Designing a minibinder against a Paenibacillus GrpB domain

The target is a GrpB domain from Paenibacillus, a predicted nucleotidyltransferase of the UPF0157 family. The binding site spans helices, strands and loops, and mixes charged side chains with hydrophobic patches.

Target sequence: MEQVIVSEYNPEWKKQYEDERVKISEALQDILMTIEHIGSTSVPGLGAKPIIDMMVGVMDLDQVGQEQIDRLMKIGYEYVHKPDFPERKFFRKGKWRAGTHHLHIYEMSGAQWRNNMLFRNYLRNHADTLAQYYQLKKELEARHKHDRVQYTAGKETFIQEVINKATEEFGAGR

Starting binder sequence: QDDDDDDELSEEYLKRFLAAYREAKSRGASIKELIKAIKILAGGNPDLFRFLYNILQDFVSENDIF

A model of the two together, with the target as the first chain:
């Protein structure tokens, strides 16, 4: 049974991202428009589940073909095929339940790209909101220690409020 | 025999879960609404609900970026 774990911010998360950024940029250099560290581990001072979330922006998801999948496999990223979710190609590195990195490939024009950037950038610029979010996550961790669905559901309203505020402050897509 | 029935039943409910998820997602539905949908899909069967809920946990972990 998986336990929900919210760790204090670890400065090594930046290095863990950068090490993989170099490898992924090499593997996908023919299609990659940009790569970003996203999610809570990308916000200095924010405690989080210790999984490094990254996103690669491409012009068209169809550019991610078997050749690109094979190159990512060679650097440890397993493709997780989700035909019912066509807006993203998802890869993971590490053992099941002990994984270290999640790679999300999105089209740059899509809402998932925009919302990830808005969330990260807002929290990087708003320490009061960062502190509120960390406190919320700790409360949810304690309440839903063995229920990741309820933990994640409990964050939804807060996350949407952050994205709304970020949209007002930065405009869409910043 | 029981294994075959369980496999067919599980695959059928997985397909129905994915359909409910896509429908809810197209409406902008939350995870709380997804939980409600799998309660309806399970039809009061607690073992089926538990099965669908465990599948939902896998999907949630892959999408819990924030």
């Amino acid at each position: 049974m998986e336990q929900v774990i919210v760790s204090e911010y670890n400065p090594e998360w930046k290095k863990q991202y950068e090490d993989e950024r170099v490898k992924i940029s090499e593997a996908l250099q023919d299609i990659l428009m940009t790569i970003e560290h996203i999610g809570s581990t990308s916000v200095p001072g924010l405690g989080a589940k210790p999984i490094i979330d990254m996103m690669v922006g491409v012009m068209d998801l169809d550019q991610v073909g078997q050749e690109q999948i094979d190159r990512l496999m060679k650097i440890g990223y397993e493709y997780v095929h989700k035909p019912d979710f066509p807006e993203r190609k998802f890869f993971r590195k590490g053992k099941w339940r002990a994984g270290t990195h999640h790679l999300h490939i999105y089209e740059m024009s899509g809402a998932q790209w925009r919302n990830n950037m808005l969330f990260r950038n807002y929290l990087r610029n708003h320490a009061d909101t960062l502190a509120q979010y960390y406190q919320l996550k700790k409360e949810l961790e304690a309440r839903h220690k063995h229920d990741r669905v309820q933990y994640t559901a409990g964050k939804e309203t807060f996350i949407q409020e952050v994205i709304n505020k970020a949209t007002e402050e930065f405009g869409a897509g910043r | 025999q029981d294994d075959d029935d369980d496999d067919e039943l599980s695959e059928e409910y997985l397909k129905r879960f994915l359909a409910a998820y896509r429908e809810a997602k197209s409406r902008g539905a939350s995870i709380k609404e997804l939980i409600k949908a799998i309660k309806i899909l399970a039809g009061g069967n607690p073992d089926l609900f538990r099965f669908l809920y465990n599948i939902l946990q896998d999907f949630v972990s892959e999408n819990d970026i924030f």

The binder has 66 residues, forming three helices and a short tail. Helix 1 lies against the target's Asp84 and Phe85, helices 2 and 3 meet around its Val149, and the tail reaches its His104 and Phe119. Every structure and outcome here is computed, and none is measured. Each design mutates the parent sequence, meaning the best binder so far, and is compared with it.

Q: What happens with threonine in place of Leu18 and leucine in place of Tyr21?

A: The pair is predicted to be tolerated, without gain, so the parent sequence stays. Both helix 1 residues originally rest on target Phe85. Thr18 instead meets target Asp84 and Leu21 makes no lasting contact, suggesting that the original packing is dispensable.

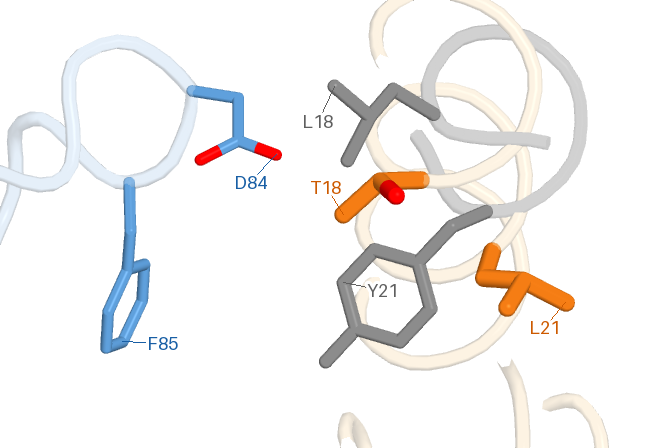
Threonine in place of Leu18 and leucine in place of Tyr21 near target Asp84 and Phe85, with old side chains gray, new ones orange and target residues blue. In every panel, a dashed line is a polar contact in that particular model; the text goes by what most predictions agree on, which may be fewer bonds.

Q: What about tyrosine in place of Ile31, glutamate in place of Gln57, glycine in place of Asp58 and glutamine in place of Asn63?

A: This design is inferior by the score and is dropped. In the parent sequence, Ile31 lies against target Thr152, Ala153 and Glu156, Gln57 touches target Val149, and Asn63 hydrogen-bonds to target Arg88. The mutant cannot be placed reliably. Glycine may weaken helix 3, but no single mutation can be blamed.

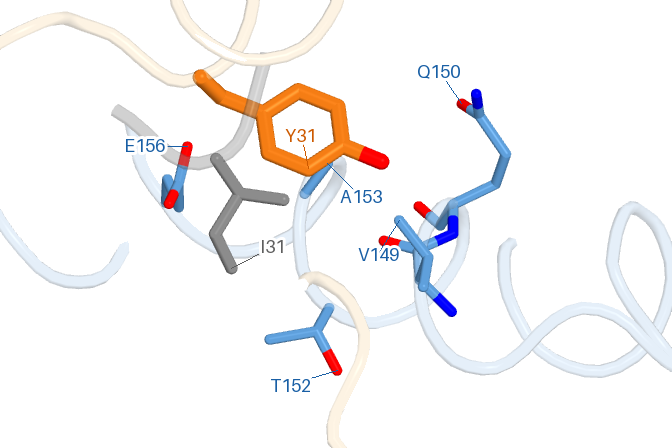
Tyrosine in place of Ile31, overlaid on the earlier design's pose, near target Thr152, Ala153 and Glu156.

Q: How does tyrosine in place of Leu56 fare?

A: It is predicted to impair binding, so leucine stays. Leu56, in helix 3, sits against target Val149. The mutant's position is uncertain, but a large ring with a polar tip may fit this aliphatic contact poorly.

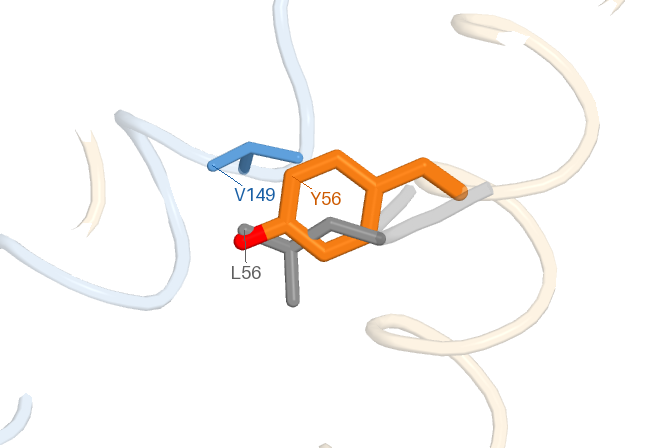
Tyrosine in place of Leu56 beside target Val149.

Q: What follows from methionine in place of Leu18 and asparagine in place of Arg22?

A: The calculation sees little difference, and neither is kept. Met18 touches target Asp84, while Asn22 exchanges arginine's salt bridge to that residue for a hydrogen bond to its backbone. A new salt bridge between binder Asp58 and target Arg97 may help compensate.

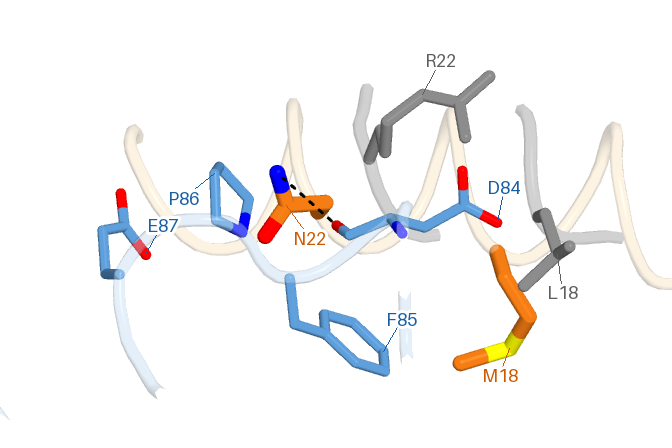
Asparagine in place of Arg22 and methionine in place of Leu18 near target Asp84 and Phe85.

Q: What about arginine in place of Tyr53, isoleucine in place of Phe59, glutamate in place of Ile65 and methionine in place of Phe66?

A: The set is predicted to be damaging and is discarded. No dependable arrangement emerges. The mutations remove rings that contact target Val149, Phe85 and Phe119, and put a negative charge where Ile65 meets target Asp53. Lost packing and repulsion are both plausible causes.

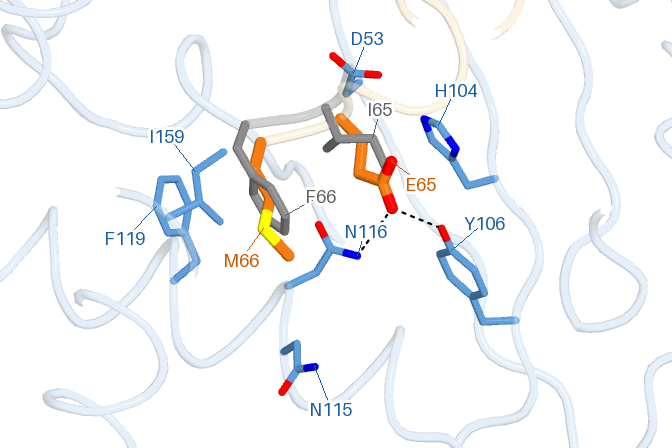
Methionine in place of Phe66 and glutamate in place of Ile65 near target Asp53, His104 and Phe119.

Q: What does tyrosine in place of Ser61 do?

A: It is predicted to improve binding and enters the parent sequence. On helix 3, serine only grazes target Lys49, His102 and Arg148. Tyrosine lies against target Arg97, His102 and Arg148 and makes a backbone hydrogen bond to target Lys49, so the ring probably fills unused space. Binder Asp58 also gains a salt bridge to target Arg97, while binder Glu62 loses its backbone hydrogen bond to target Arg88.

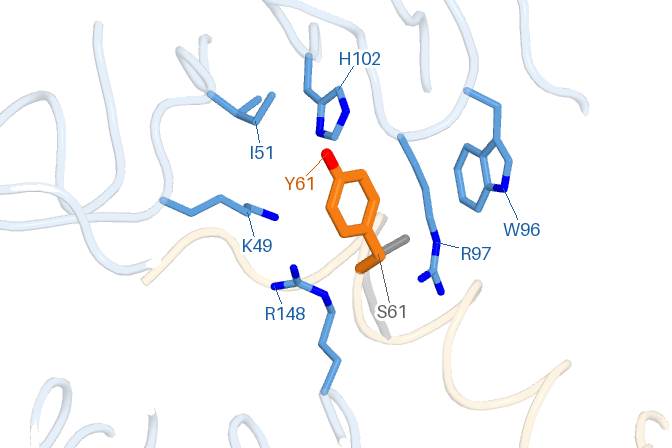
Tyrosine in place of Ser61 among target Lys49, Arg97, His102 and Arg148.

Q: What happens with asparagine in place of Leu56 and aspartate in place of Asn63?

A: The calculation strongly disfavors the pair, which is dropped. The parent residues contact target Val149 and Arg88 respectively, but the mutant has no trustworthy placement. A polar amide may suit the valine poorly, though this design cannot separate the two mutations.

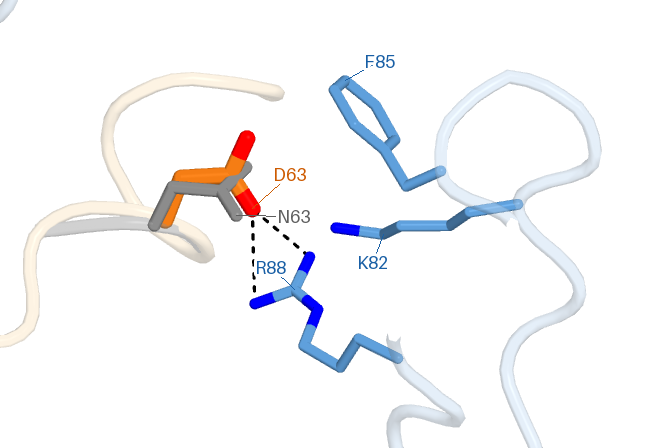
Aspartate in place of Asn63 near target Lys82, Phe85 and Arg88.

Q: How do tyrosine in place of Glu62 and histidine in place of Ile65 fare?

A: By the score they are inferior, and the parent sequence stands. Tyrosine cannot reproduce glutamate's salt bridges to target Lys82 and Arg92, and histidine brings polarity where isoleucine meets target Ile38, Asp53 and His104. Either could matter, and the modelled complex is too uncertain to decide.

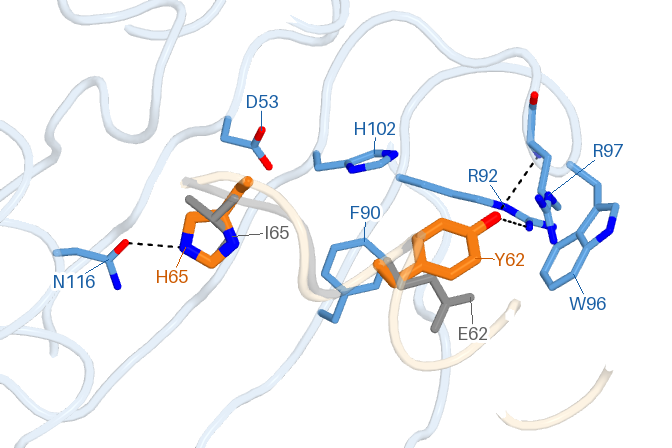
Tyrosine in place of Glu62 and histidine in place of Ile65 near target Asp53, Phe90 and Arg92.

Q: What about leucine in place of Val60 and valine in place of Ile65?

A: This design is favored by the calculation, and both mutations carry forward. The larger Leu60 still touches target Arg148, Val149 and Thr152. The smaller Val65 still touches target Ile38, Asp53 and His104, but loses a backbone hydrogen bond to target Ser40. Binder Tyr21 and Phe59 shift from target Phe85 to Asp84, so the gain may reflect a subtly different seating.

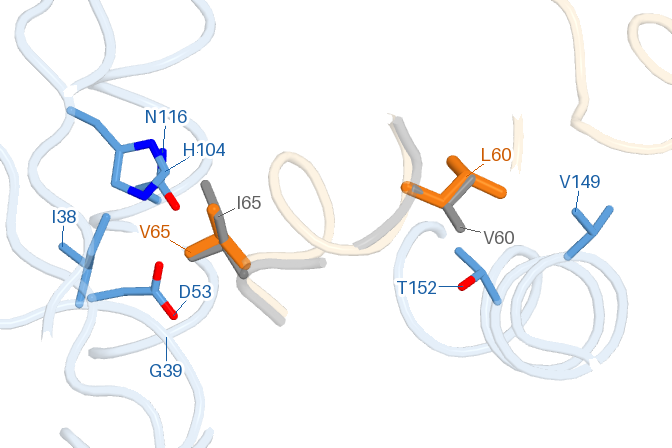
Valine in place of Ile65 and leucine in place of Val60 near target Ile38, His104, Val149 and Thr152.

Q: What follows from tyrosine in place of Phe59 and glutamate in place of Asp64?

A: The result is about level by the score, and neither is adopted. Tyr59 keeps the contact with target Asp84. Glu64 gives up salt bridges to target Arg148 and Lys155 and merely brushes target Thr152, suggesting that those bridges add little overall.

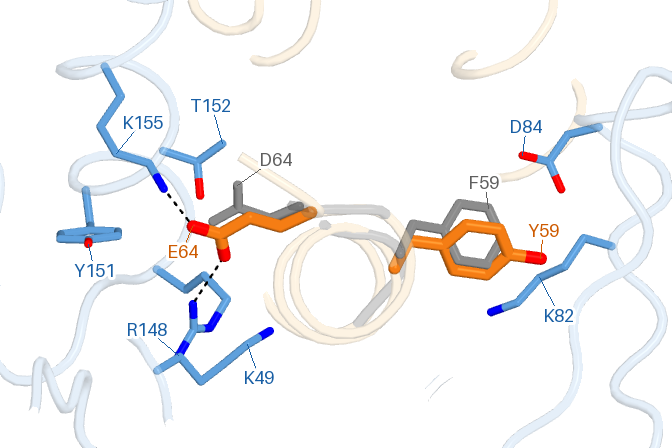
Glutamate in place of Asp64 and tyrosine in place of Phe59 near target Asp84, Arg148 and Lys155.

Q: What does glutamine in place of Glu62 do?

A: It is predicted to impair binding, so glutamate remains. Glutamine still lies against target Phe90 and Trp96, but the salt bridges to target Lys82 and Arg92 give way to a hydrogen bond with that lysine. Because the shape hardly changes, charge is the likely difference.

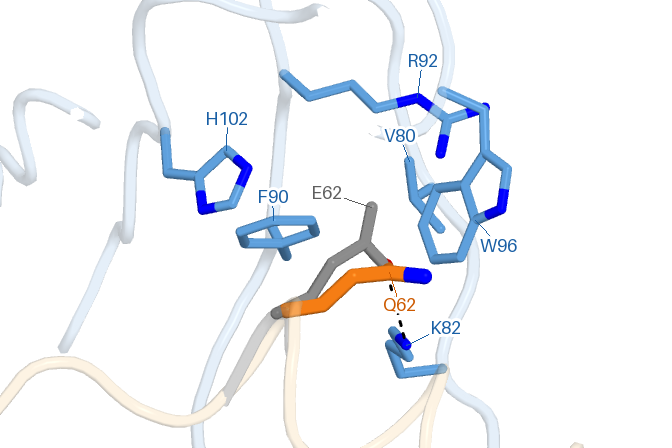
Glutamine in place of Glu62 among target Lys82, Phe90, Arg92 and Trp96.

Q: How does aspartate in place of Asn63 fare?

A: The mutation is predicted to be advantageous and is kept. A hydrogen bond to target Arg88 becomes salt bridges to target Lys82 and Arg88, apparently outweighing the like charge of nearby target Asp84. Binder Lys25 also reaches target Phe85. This points to Asn56 as the earlier pair's problem, although the parent sequence has since changed.

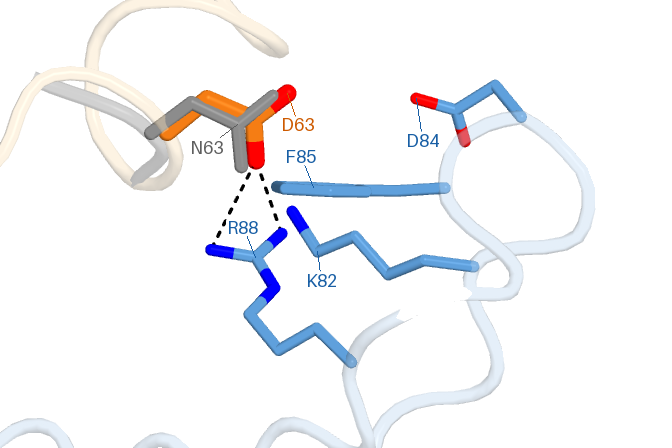
Aspartate in place of Asn63 near target Lys82, Asp84 and Arg88.

Q: What happens with isoleucine in place of Leu9 and serine in place of Gln57?

A: The design is superior by the score and becomes the parent sequence. Position 9 has no lasting target contact either way. Ser57 loses glutamine's hydrogen bond to the backbone of target Arg148 and only skims target Arg97, Arg148 and Val149. The contacts do not explain the gain.

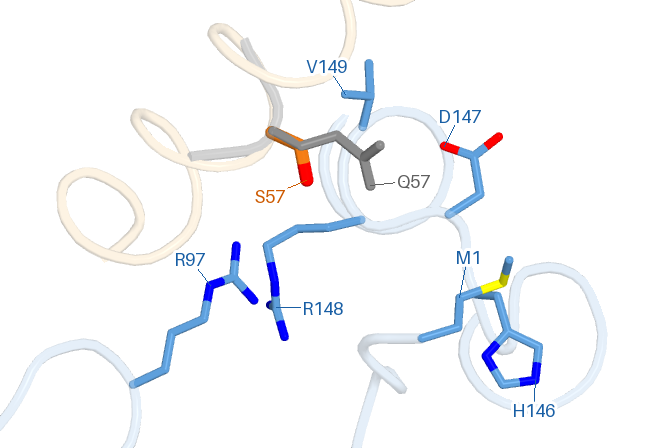
Serine in place of Gln57 near target Arg97, Arg148 and Val149.

Q: What about alanine in place of Arg22, arginine in place of Lys25, lysine in place of Ser26 and isoleucine in place of Phe59?

A: Together they are predicted to improve binding, and all are retained. Lys25 has no persistent contact in this parent sequence, whereas Arg25 hydrogen-bonds to the backbone of target Asp84, rests on target Phe85 and forms a salt bridge with target Glu87, which binder Lys26 also grazes. Ala22 still touches target Asp84 but loses a hydrogen bond to target Pro83, and Ile59 makes only faint contact. Arg25 plausibly contributes, but its effect is not isolated.

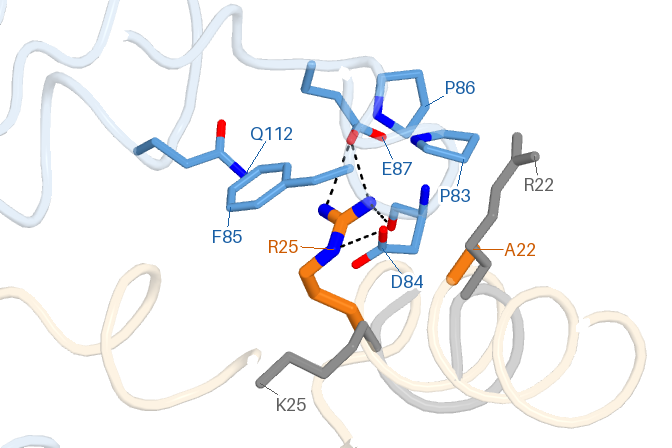
Arginine in place of Lys25 and alanine in place of Arg22 near target Asp84, Phe85 and Glu87.

Q: What does glutamine in place of Glu11 do?

A: It is neutral by the score and is not kept. Neither side chain engages the target from this part of helix 1, which probably explains the indifference.

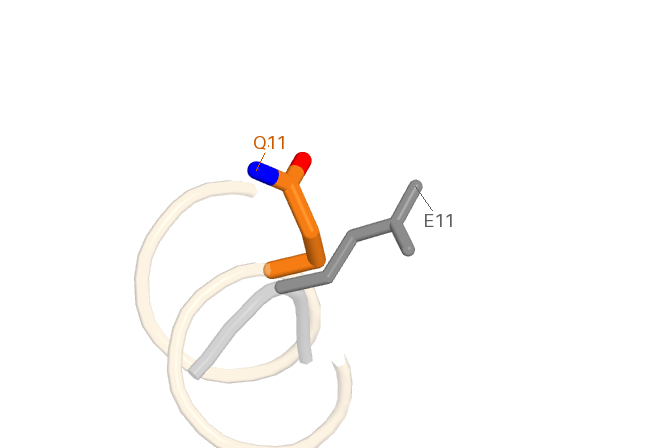
Glutamine in place of Glu11, with no target residue close enough to draw.

Q: How do leucine in place of Lys32 and tyrosine in place of Asp63 fare?

A: They are disfavored by the calculation and dropped. Position 32 scarcely reaches the target either way. Tyr63 touches target Phe85 and hydrogen-bonds to target Arg88, but forfeits aspartate's salt bridges. Binder Arg25 also loses its bonds to target Asp84 and Glu87. The lost charge pairing is a likely cause.

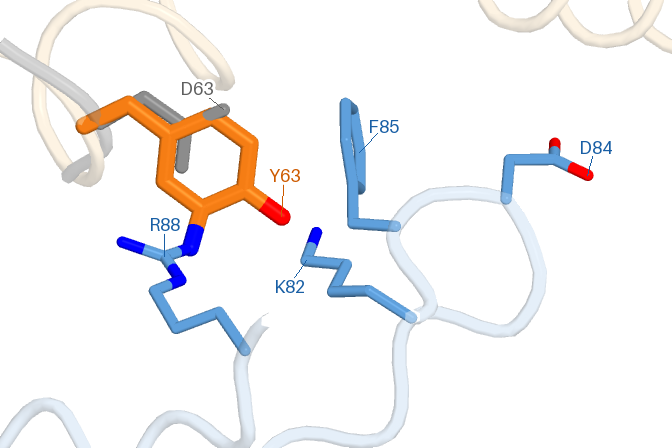
Tyrosine in place of Asp63 near target Lys82, Phe85 and Arg88.

Q: What follows from threonine in place of Ile31?

A: It is predicted to be tolerated, with no advantage, so isoleucine stays. Threonine keeps the contact with target Ala153 and the backbone hydrogen bond to target Glu156. Its added hydrogen bond to that glutamate may offset lost packing against target Thr152 and Glu156.

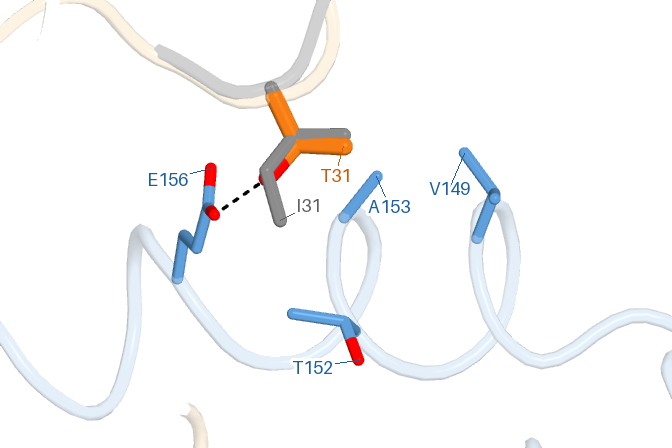
Threonine in place of Ile31 near target Thr152, Ala153 and Glu156.

Q: What happens with glutamine in place of Glu11 and leucine in place of Lys32?

A: The calculation has no clear preference, and the parent sequence remains. Gln11 stays off the interface, and position 32 trades a glancing contact with target Glu156 for one with target Ala153. This suggests that Tyr63 accounts for the setback in the earlier Leu32 design.

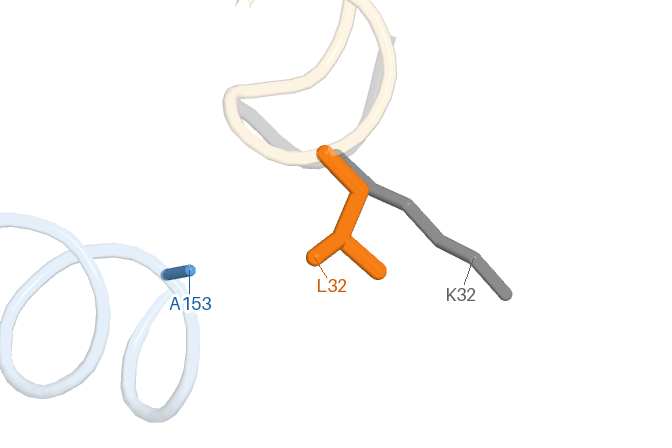
Leucine in place of Lys32 beside target Ala153.

Q: What about threonine in place of Ser30 and isoleucine in place of Leu41?

A: Predicted binding is essentially unchanged, and neither is adopted. Loop position 30 just brushes target Glu156 before and after, while position 41 in helix 2 holds no target contact. Such conservative, peripheral mutations presumably disturb little.

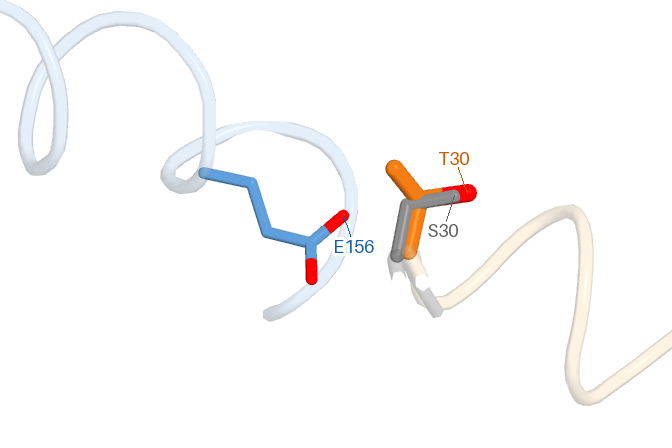
Threonine in place of Ser30 beside target Glu156.

The best design, far superior to the start by the score and with a confidently predicted interface, carries Ile9, Ala22, Arg25, Lys26, Ser57, Ile59, Leu60, Tyr61, Asp63 and Val65.

Final binder sequence: QDDDDDDEISEEYLKRFLAAYAEARKRGASIKELIKAIKILAGGNPDLFRFLYNILSDILYEDDVF

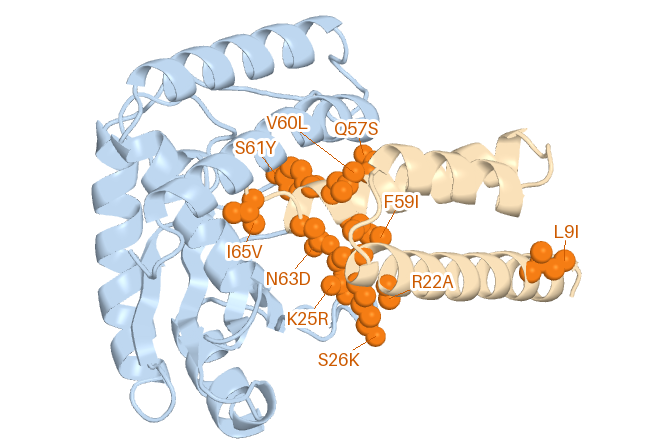
The whole final complex, with the target pale blue, the binder pale orange and side chains that differ from the start as orange spheres.

The predictions favor an interface carried mainly by the binder's helix 3 and tail. They favor acidic side chains at 62 and 63, facing target Lys82, Arg88 and Arg92, and tyrosine at 61 against target Arg97 and Arg148. Leucines at 56 and 60 suit target Val149, with binder Ile35 and Tyr53 alongside. In the tail, the best design sets a small aliphatic residue at 65 against target Ile38 and phenylalanine at 66 against target Phe119, while on helix 1 arginine at 25 pairs with target Glu87. Evidence for positions 25, 53, 60, 65 and 66 comes only from combined mutations.

Binder positions 11, 18, 21, 30, 32 and 41 accept the mutations tried. The predictions argue against removing the negative charge at 62 or 63, against tyrosine or asparagine at 56 and, less certainly, against polar or charged side chains at 65.